# Nanobody variants against ribosomal protein uL24

Our target was the bacterial large ribosomal subunit protein uL24: MKIKKDDNVLVIAGKDRGKTGKVRLVYTAKNRVLVDGVNMAKKHSKARGQVKQAGIIEREAPIEASNVMLLCSKCNKPSRLGDRRLADGKKVRVCKSCGEVID

Our starting nanobody, numbered sequentially along the chain, was: EVQLLESGGGEVQPGGSLRLSCAASGFSVSGSLMSWYRQAPGKQREWVSHIFSDDFILYAESVKGRFTISRDNAKNTLYLQMSSLRAEDTAVYYCARISYSKYGVTYVWGQGTLVTVKP

Structure prediction before any mutation:
Amino acid sequence: MKIKKDDNVLVIAGKDRGKTGKVRLVYTAKNRVLVDGVNMAKKHSKARGQVKQAGIIEREAPIEASNVMLLCSKCNKPSRLGDRRLADGKKVRVCKSCGEVID
Amino acid sequence: EVQLLESGGGEVQPGGSLRLSCAASGFSVSGSLMSWYRQAPGKQREWVSHIFSDDFILYAESVKGRFTISRDNAKNTLYLQMSSLRAEDTAVYYCARISYSKYGVTYVWGQGTLVTVKP
Repeated sequence: MKIKKDDNVLVIAGKDRGKTGKVRLVYTAKNRVLVDGVNMAKKHSKARGQVKQAGIIEREAPIEASNVMLLCSKCNKPSRLGDRRLADGKKVRVCKSCGEVID
Repeated sequence: EVQLLESGGGEVQPGGSLRLSCAASGFSVSGSLMSWYRQAPGKQREWVSHIFSDDFILYAESVKGRFTISRDNAKNTLYLQMSSLRAEDTAVYYCARISYSKYGVTYVWGQGTLVTVKP
């Protein structure tokens, strides 16, 4: 998966298409991401002991990573990511639209 | 300072047309991600359209084929041409600039302009 935590992304498919946000978590094994303000779901929670949260709360649920594209801050557009190997063998991400390294 | 000012809202009959304008200051619309959103009474604000710096354009499914986003770089103004208007298009329409950096995504909003499609 090329999308990483703290990337800014555009949702390109599904019910949240058009929304933008920062990636908070990446679930690599499932190829899913959690994005601020995206895929909000209502969850019923029970009060337990001294817990004050009872009733319905909203929180983000993960979405398929294939449903997002990087918002490249260098060229200011949604872009696909590529890979490049540095001289020391380290692999870095690059924006396929403008060619800049994305860290 | 960055500012956005919408205009062009009003009352219209079903099937009618309106053109909304969003005058921008403090930045260039040509180099920015610009958007229209709308909010009907009692509803959450919903995305209508994006136009990106390279003129890549996206529309919400509910407006596709009826609305056209565009910009005039010389006037530094964003437009939304609305046609085939329906009662469900009644809302306050907001222009937005969306910025993204290592600190996340930030919106600058206009004040909004009301569009009323009479039943």

None of these binders was made or tested, so every structure and binding effect is a prediction.

## S53Y/L58Q

According to the prediction, S53Y/L58Q, both in CDR2, made the binder worse at holding the target. S53 had hydrogen-bonded to the backbone of target C75 and N76, while L58 had only grazed target L10 and R17. The mutant could not be placed reliably, so we had no new contacts to read. Tyrosine may have been too bulky for the serine's spot, but either mutation could have been responsible. The starting design remained our baseline.

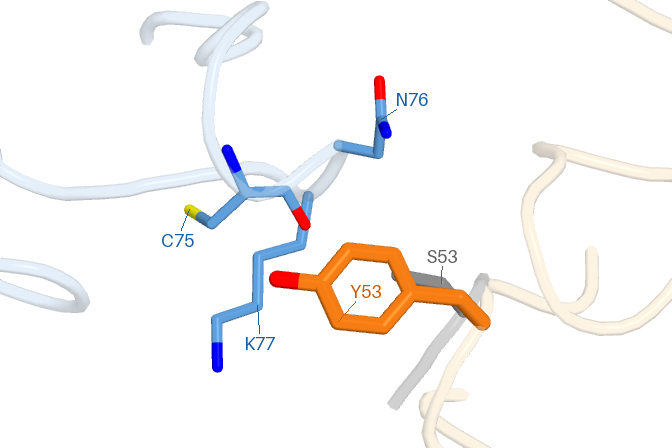
S53Y is laid onto the earlier pose beside target C75, N76 and K77, with the old side chain gray, the new one orange and the target's residues blue. Dashes in these pictures mark polar contacts in a single prediction; the text counts only contacts that most of the models share.

## Y100F

The predicted effect of Y100F, in CDR3, on binding was positive. The tyrosine had packed against target N8, L71, C72, S73 and N76, and hydrogen-bonded to the backbone of N76 and K77. Phenylalanine kept most of that packing and gave up the bonds. Why might that help? A hydroxyl must shed water to enter an interface, and perhaps these bonds did not repay the cost. This mutant became the baseline.

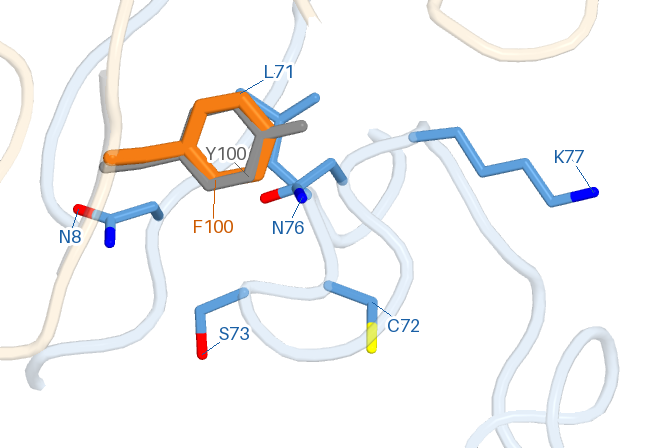
Y100F is shown among target N8, L71, C72, S73, N76 and K77.

## Y59W/V105I

Next came Y59W/V105I, and modelled binding improved. Position 59, in CDR2, bonded to target R17 through its own backbone, which tryptophan did just as tyrosine had. In CDR3, isoleucine lay against target N8, T20 and G21, as valine had. Its extra carbon may have filled that space better, but the unchanged contacts could not tell us which mutation mattered. Both were carried forward.

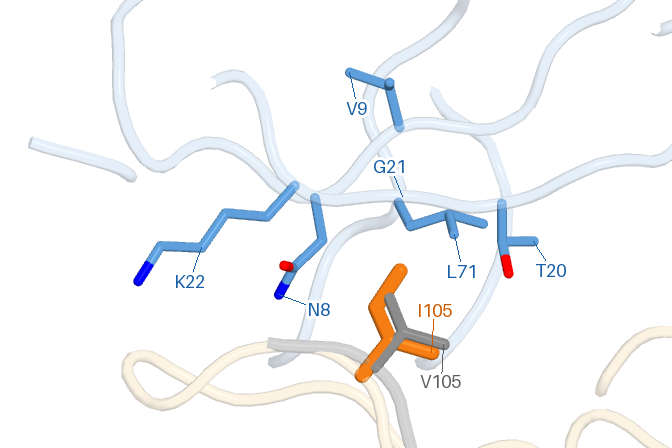
V105I is shown with target N8, T20, G21 and their neighbours.

## D54G

The D54G mutant showed essentially unchanged predicted binding. This CDR2 aspartate had rested against target K77 and formed a salt bridge with it. Glycine made no lasting contact, although binder F56 picked up target P78. The new packing may have offset the loss, or the bridge may have been worth little, as is common for charges exposed to water. The baseline kept D54.

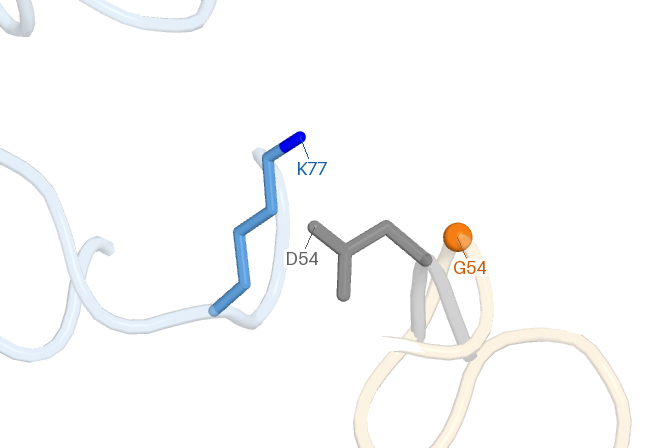
D54G is shown beside target K77.

## S53N/I98S

By the prediction, S53N/I98S weakened the binder's hold. Asparagine kept the hydrogen bond to the backbone of target C75, but merely packed against N76, where serine had bonded. In CDR3, I98 had brushed target T20, and its replacement made no stable contact.

Elsewhere, binder F56 reached target P78 and the backbone of binder K102 bonded to target K22, while binder F100 lost its packing on target N8 and C72. That suggested the loops had shifted, though we could not assign the shift to either mutation. Neither was kept.

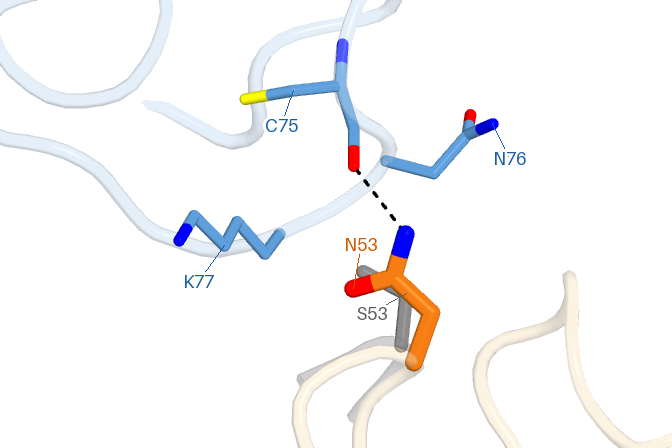
S53N is shown next to target C75, N76 and K77.

## L58E

The computed effect of L58E on binding was strongly negative. Leucine had made only glancing contact with target L10 and R17, and glutamate actually gained a salt bridge with R17, so the contacts alone did not explain the result. One possibility is that a charge so close to the greasy side chain of target L10 lost more in hydration than the bridge returned. L58 stayed.

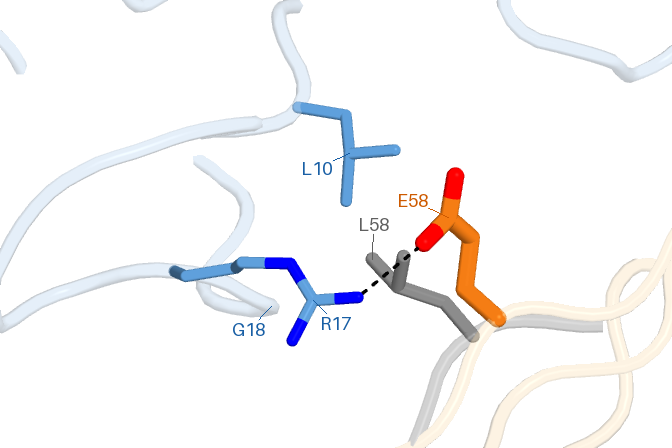
L58E is shown with target L10, R17 and G18.

## S53M

With S53M, predicted binding worsened, and this time position 53 had changed alone. Methionine lay against target N76 but lacked serine's hydrogen bonds to the backbone of C75 and N76. Next door, binder D54 stopped packing against target K77. Taken with the tyrosine and asparagine mutants, this suggested that a small hydroxyl-bearing side chain suited the spot better than a larger one. The baseline stood.

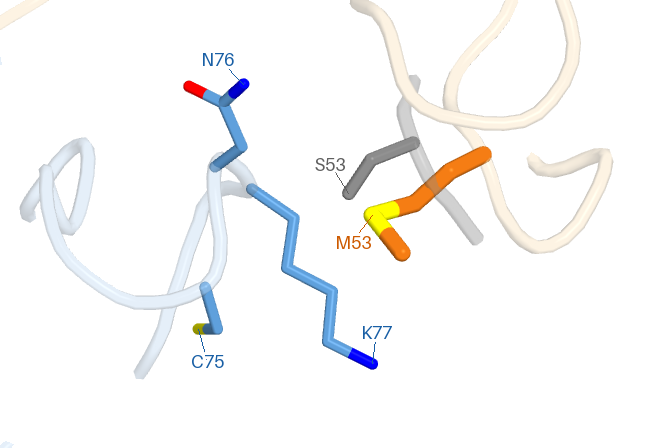
S53M is shown alongside target C75, N76 and K77.

## F52M

The F52M mutant showed better computed binding. In CDR2, phenylalanine had packed against target L10 and P78, whereas methionine lay against K77 and P78. Now consider the neighbours: binder F56 gained packing on target L10 and P78, and binder L58 on target I12. Meanwhile, binder S53 lost its bond to target N76, and binder D54 lost both its packing and its salt bridge with target K77.

A flexible side chain in place of a rigid ring may have let the loop settle onto the hydrophobic surface, at the price of some polar contacts. This became the baseline.

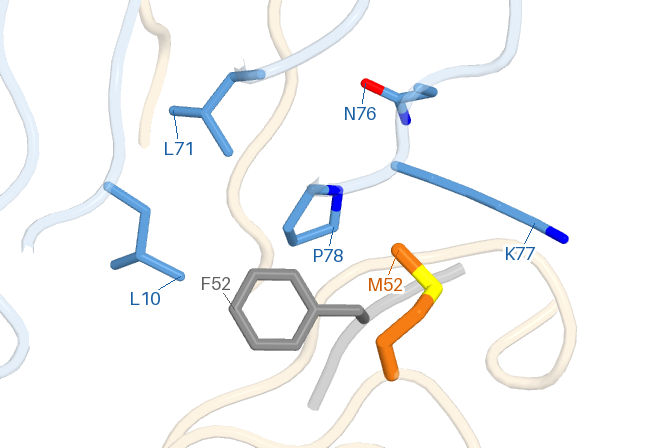
F52M is shown among target L10, L71, N76, K77 and P78.

## F100Q

According to the prediction, F100Q left the binder no better or worse at holding the target. In this baseline, the ring had lain against target L71, N76 and K77. Glutamine packed against target N8 and L71 and hydrogen-bonded to N8, N76 and the backbone of C72.

Around it, binder G31 and L33 gained contact with target N76, and binder M52 moved from target K77 to L10. Binder L58 lost target I12, and binder E61 lost a salt bridge with target R17. The gains and losses apparently cancelled, and F100 stayed.

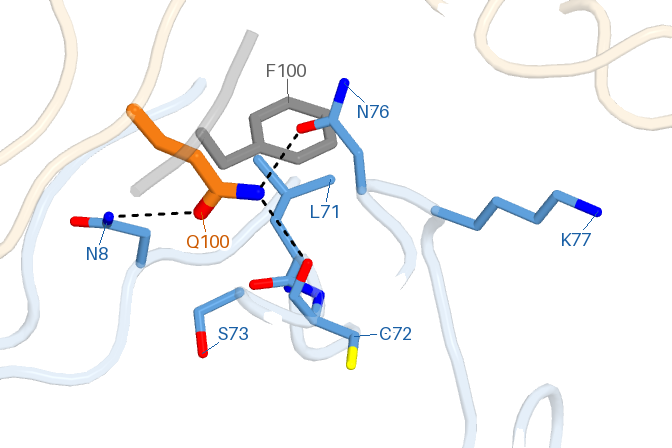
F100Q is shown with target N8, L71, C72, N76 and nearby residues.

## G31N/W59Y

The effect of G31N/W59Y on modelled binding was favorable. Position 31, in CDR1, only skimmed target N76 before and after. Position 59 returned to tyrosine and kept its backbone bond to target R17. What did change was that binder H50 gained packing on target L10. That offered little explanation and singled out neither mutation. Both entered the baseline.

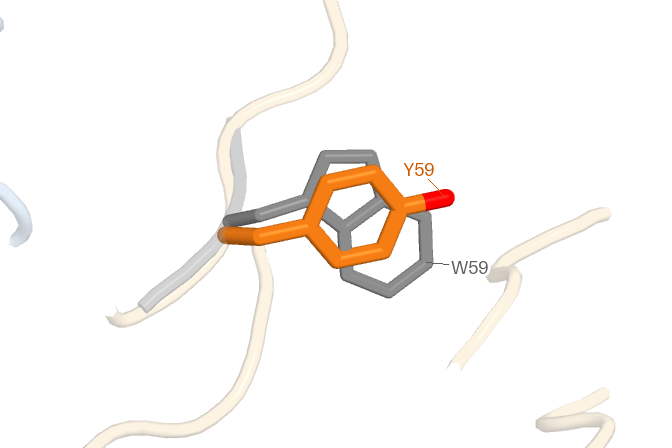
W59Y is shown with no target residue near enough to be drawn.

## F56L/Y107L

For F56L/Y107L, the prediction was that binding worsened. F56, in CDR2, had spanned target L10, M69 and P78, and the smaller leucine reached only P78. Y107, in CDR3, had hydrogen-bonded to target T20, and leucine there found no steady partner. Binder L58 gained packing on target R17, but binder H50 lost target L10. Either the reduced hydrophobic cover or the missing bond could have accounted for the drop, and both aromatic residues were retained.

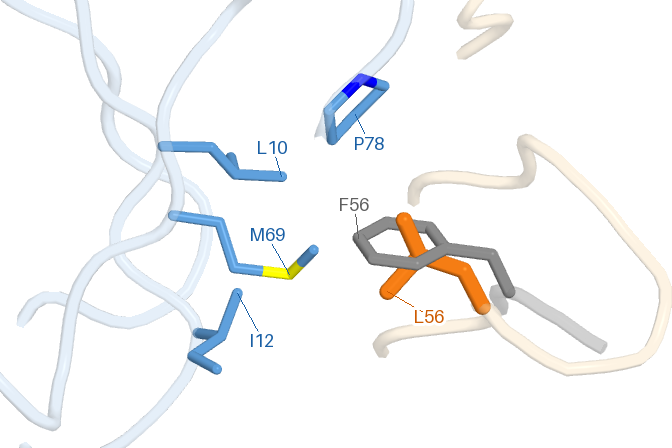
F56L is shown against target L10, I12, M69 and P78.

## F100N/I105Y

The F100N/I105Y mutant showed far poorer predicted binding. Asparagine gave up the ring's packing on target C72, N76 and K77, lying instead against N8, L71 and S73 and bonding to N8 and the backbone of L71. Tyrosine kept isoleucine's contacts with target N8, T20, G21 and L71, and added bonds to the backbone of V9 and G21.

So here we had new hydrogen bonds and a much worse prediction. Since glutamine had been tolerated at 100, crowding by the large tyrosine was a reasonable suspicion, but neither mutation was tried alone. The baseline was unchanged.

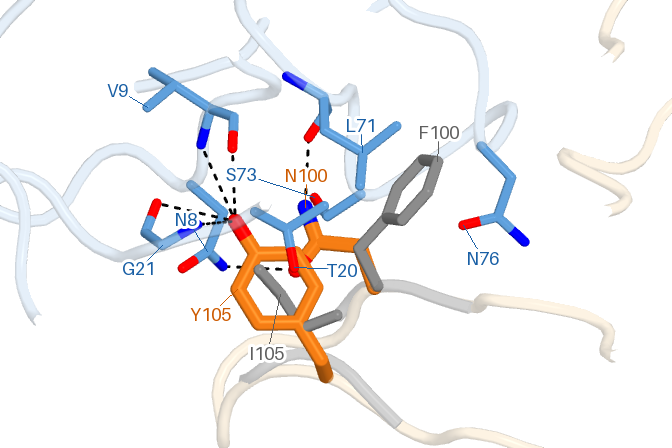
F100N/I105Y is shown with target N8, V9, T20, G21, L71, S73 and N76.

## F100T

As modelled, F100T made no real difference to the binder's hold. Threonine packed against target N8, L71 and S73, where the ring had covered L71, C72, N76 and K77, and the bond from its backbone to target N76 survived. It seemed that this position could manage without an aromatic ring. With nothing gained, the baseline kept phenylalanine.

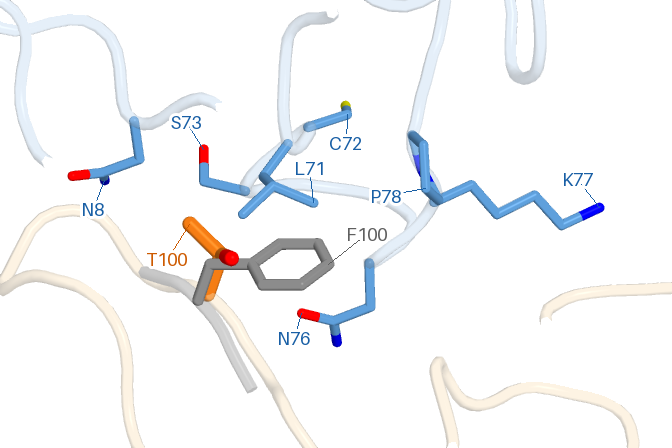
F100T is shown among target N8, L71, S73, N76 and their neighbours.

## S101T

The expected effect of S101T on binding was neutral. This CDR3 residue bonded to target N8 through its own backbone, and threonine did the same. The added methyl group found no new partner, which probably explained the indifference. S101 remained.

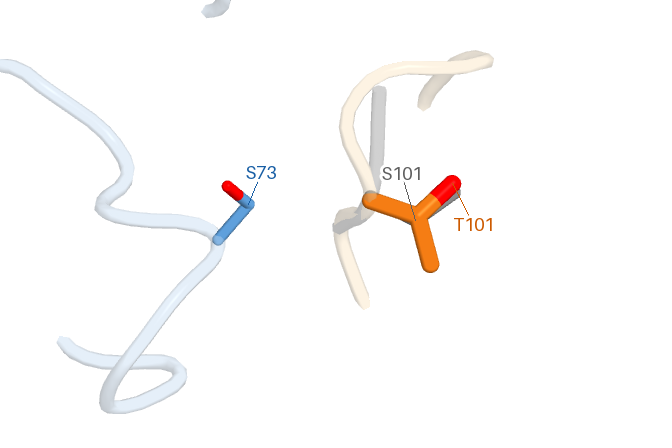
S101T is shown near target S73.

## F100Y

Then came F100Y, and computed binding worsened. Restoring tyrosine restored the hydrogen bonds to the backbone of target N76 and K77. However, the residue's own backbone bond to N76 disappeared, its packing moved from target K77 to N8, and binder L33 lost target P78.

Tyrosine had now trailed phenylalanine in two backgrounds. Because glutamine and threonine were tolerated, the likely trouble was fitting a hydroxyl at the tip of a long, rigid ring, more than polarity itself. F100 stayed.

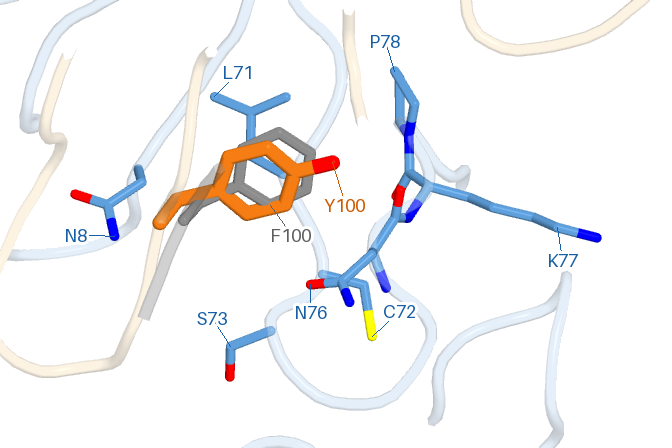
F100Y is shown with target N8, L71, C72, S73, N76, K77 and P78.

## S99W

The S99W mutant showed about the same predicted binding as the baseline. Serine, in CDR3, had scarcely reached target N76, and tryptophan packed against it. There was evidently room for a large ring, but laying it against a polar residue seemed to earn little. It was not carried forward.

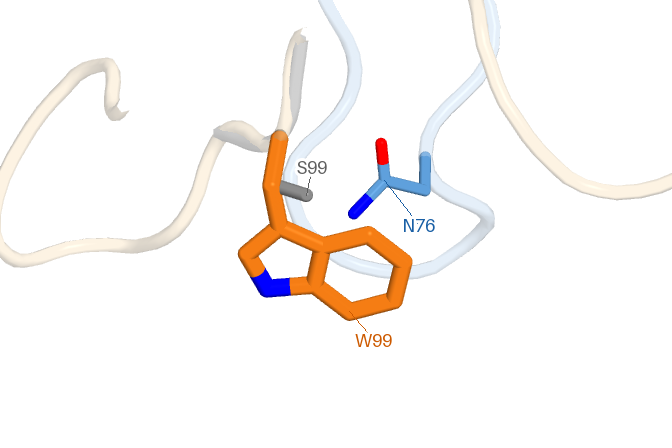
S99W is shown beside target N76.

## H50F

According to the prediction, H50F made the binder far worse at holding the target. This CDR2 histidine had packed against target L10 and G18 and hydrogen-bonded to the backbone of G18. Phenylalanine preserved the packing but had no ring nitrogen to make the bond. The natural inference was that the bond mattered, perhaps because its loss left a covered backbone group without a partner. H50 was kept.

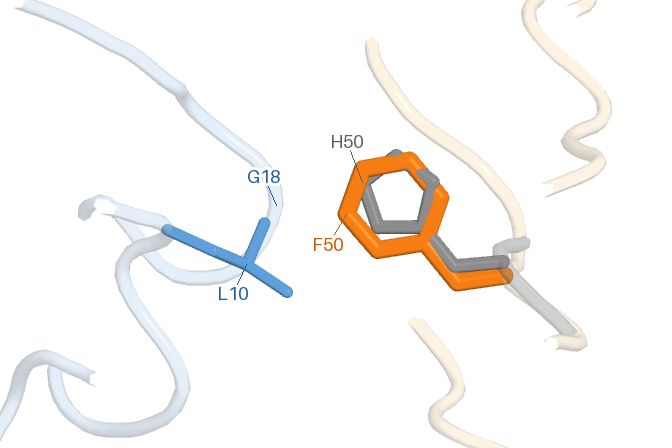
H50F is shown with target L10 and G18.

## G31N/F52M/Y100F/V105I

The best design overall carried G31N/F52M/Y100F/V105I. It was predicted to bind far better than the start, with a confidently modelled interface.

Its sequence was: EVQLLESGGGEVQPGGSLRLSCAASGFSVSNSLMSWYRQAPGKQREWVSHIMSDDFILYAESVKGRFTISRDNAKNTLYLQMSSLRAEDTAVYYCARISFSKYGITYVWGQGTLVTVKP

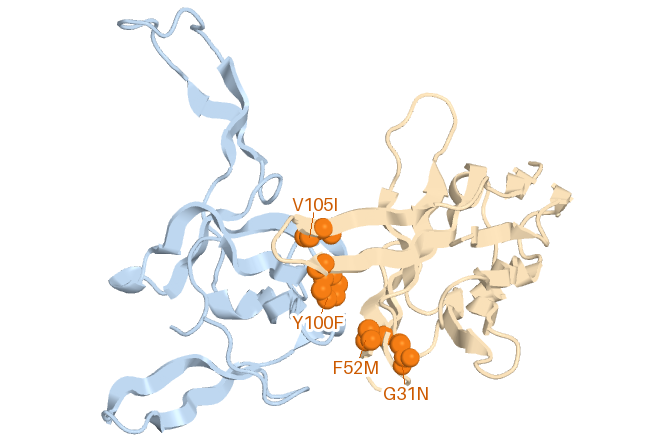
The whole complex is shown with the target pale blue, the binder pale orange and the side chains that differ from the start as orange spheres.

So what did this target want from a binder? The predictions favored hydrophobic cover over target L10, I12, M69 and P78, supplied by binder L33, a flexible M52, an aromatic F56 and L58. Beside that patch, they favored a histidine at binder position 50, able to bond to the backbone of target G18. Binder W47, the backbone of Y59 and the charge of E61 held neighbouring target R17.

In CDR3, they favored phenylalanine at 100 against target L71 and N76, with glutamine or threonine doing about as well. The aliphatic I105 and the hydrogen-bonding Y107 met the target around T20, although those positions were only ever changed in paired mutants. Binder positions 54, 99 and 101 tolerated the mutations tried.

The predictions argued against phenylalanine at 50, a negative charge at 58, tyrosine at 100 and larger side chains in place of S53, as well as the pairs F56L/Y107L and F100N/I105Y. Above all, they favored judging each polar contact in its setting: removing the bond from H50 came with a large predicted loss, yet so did adding a salt bridge from position 58.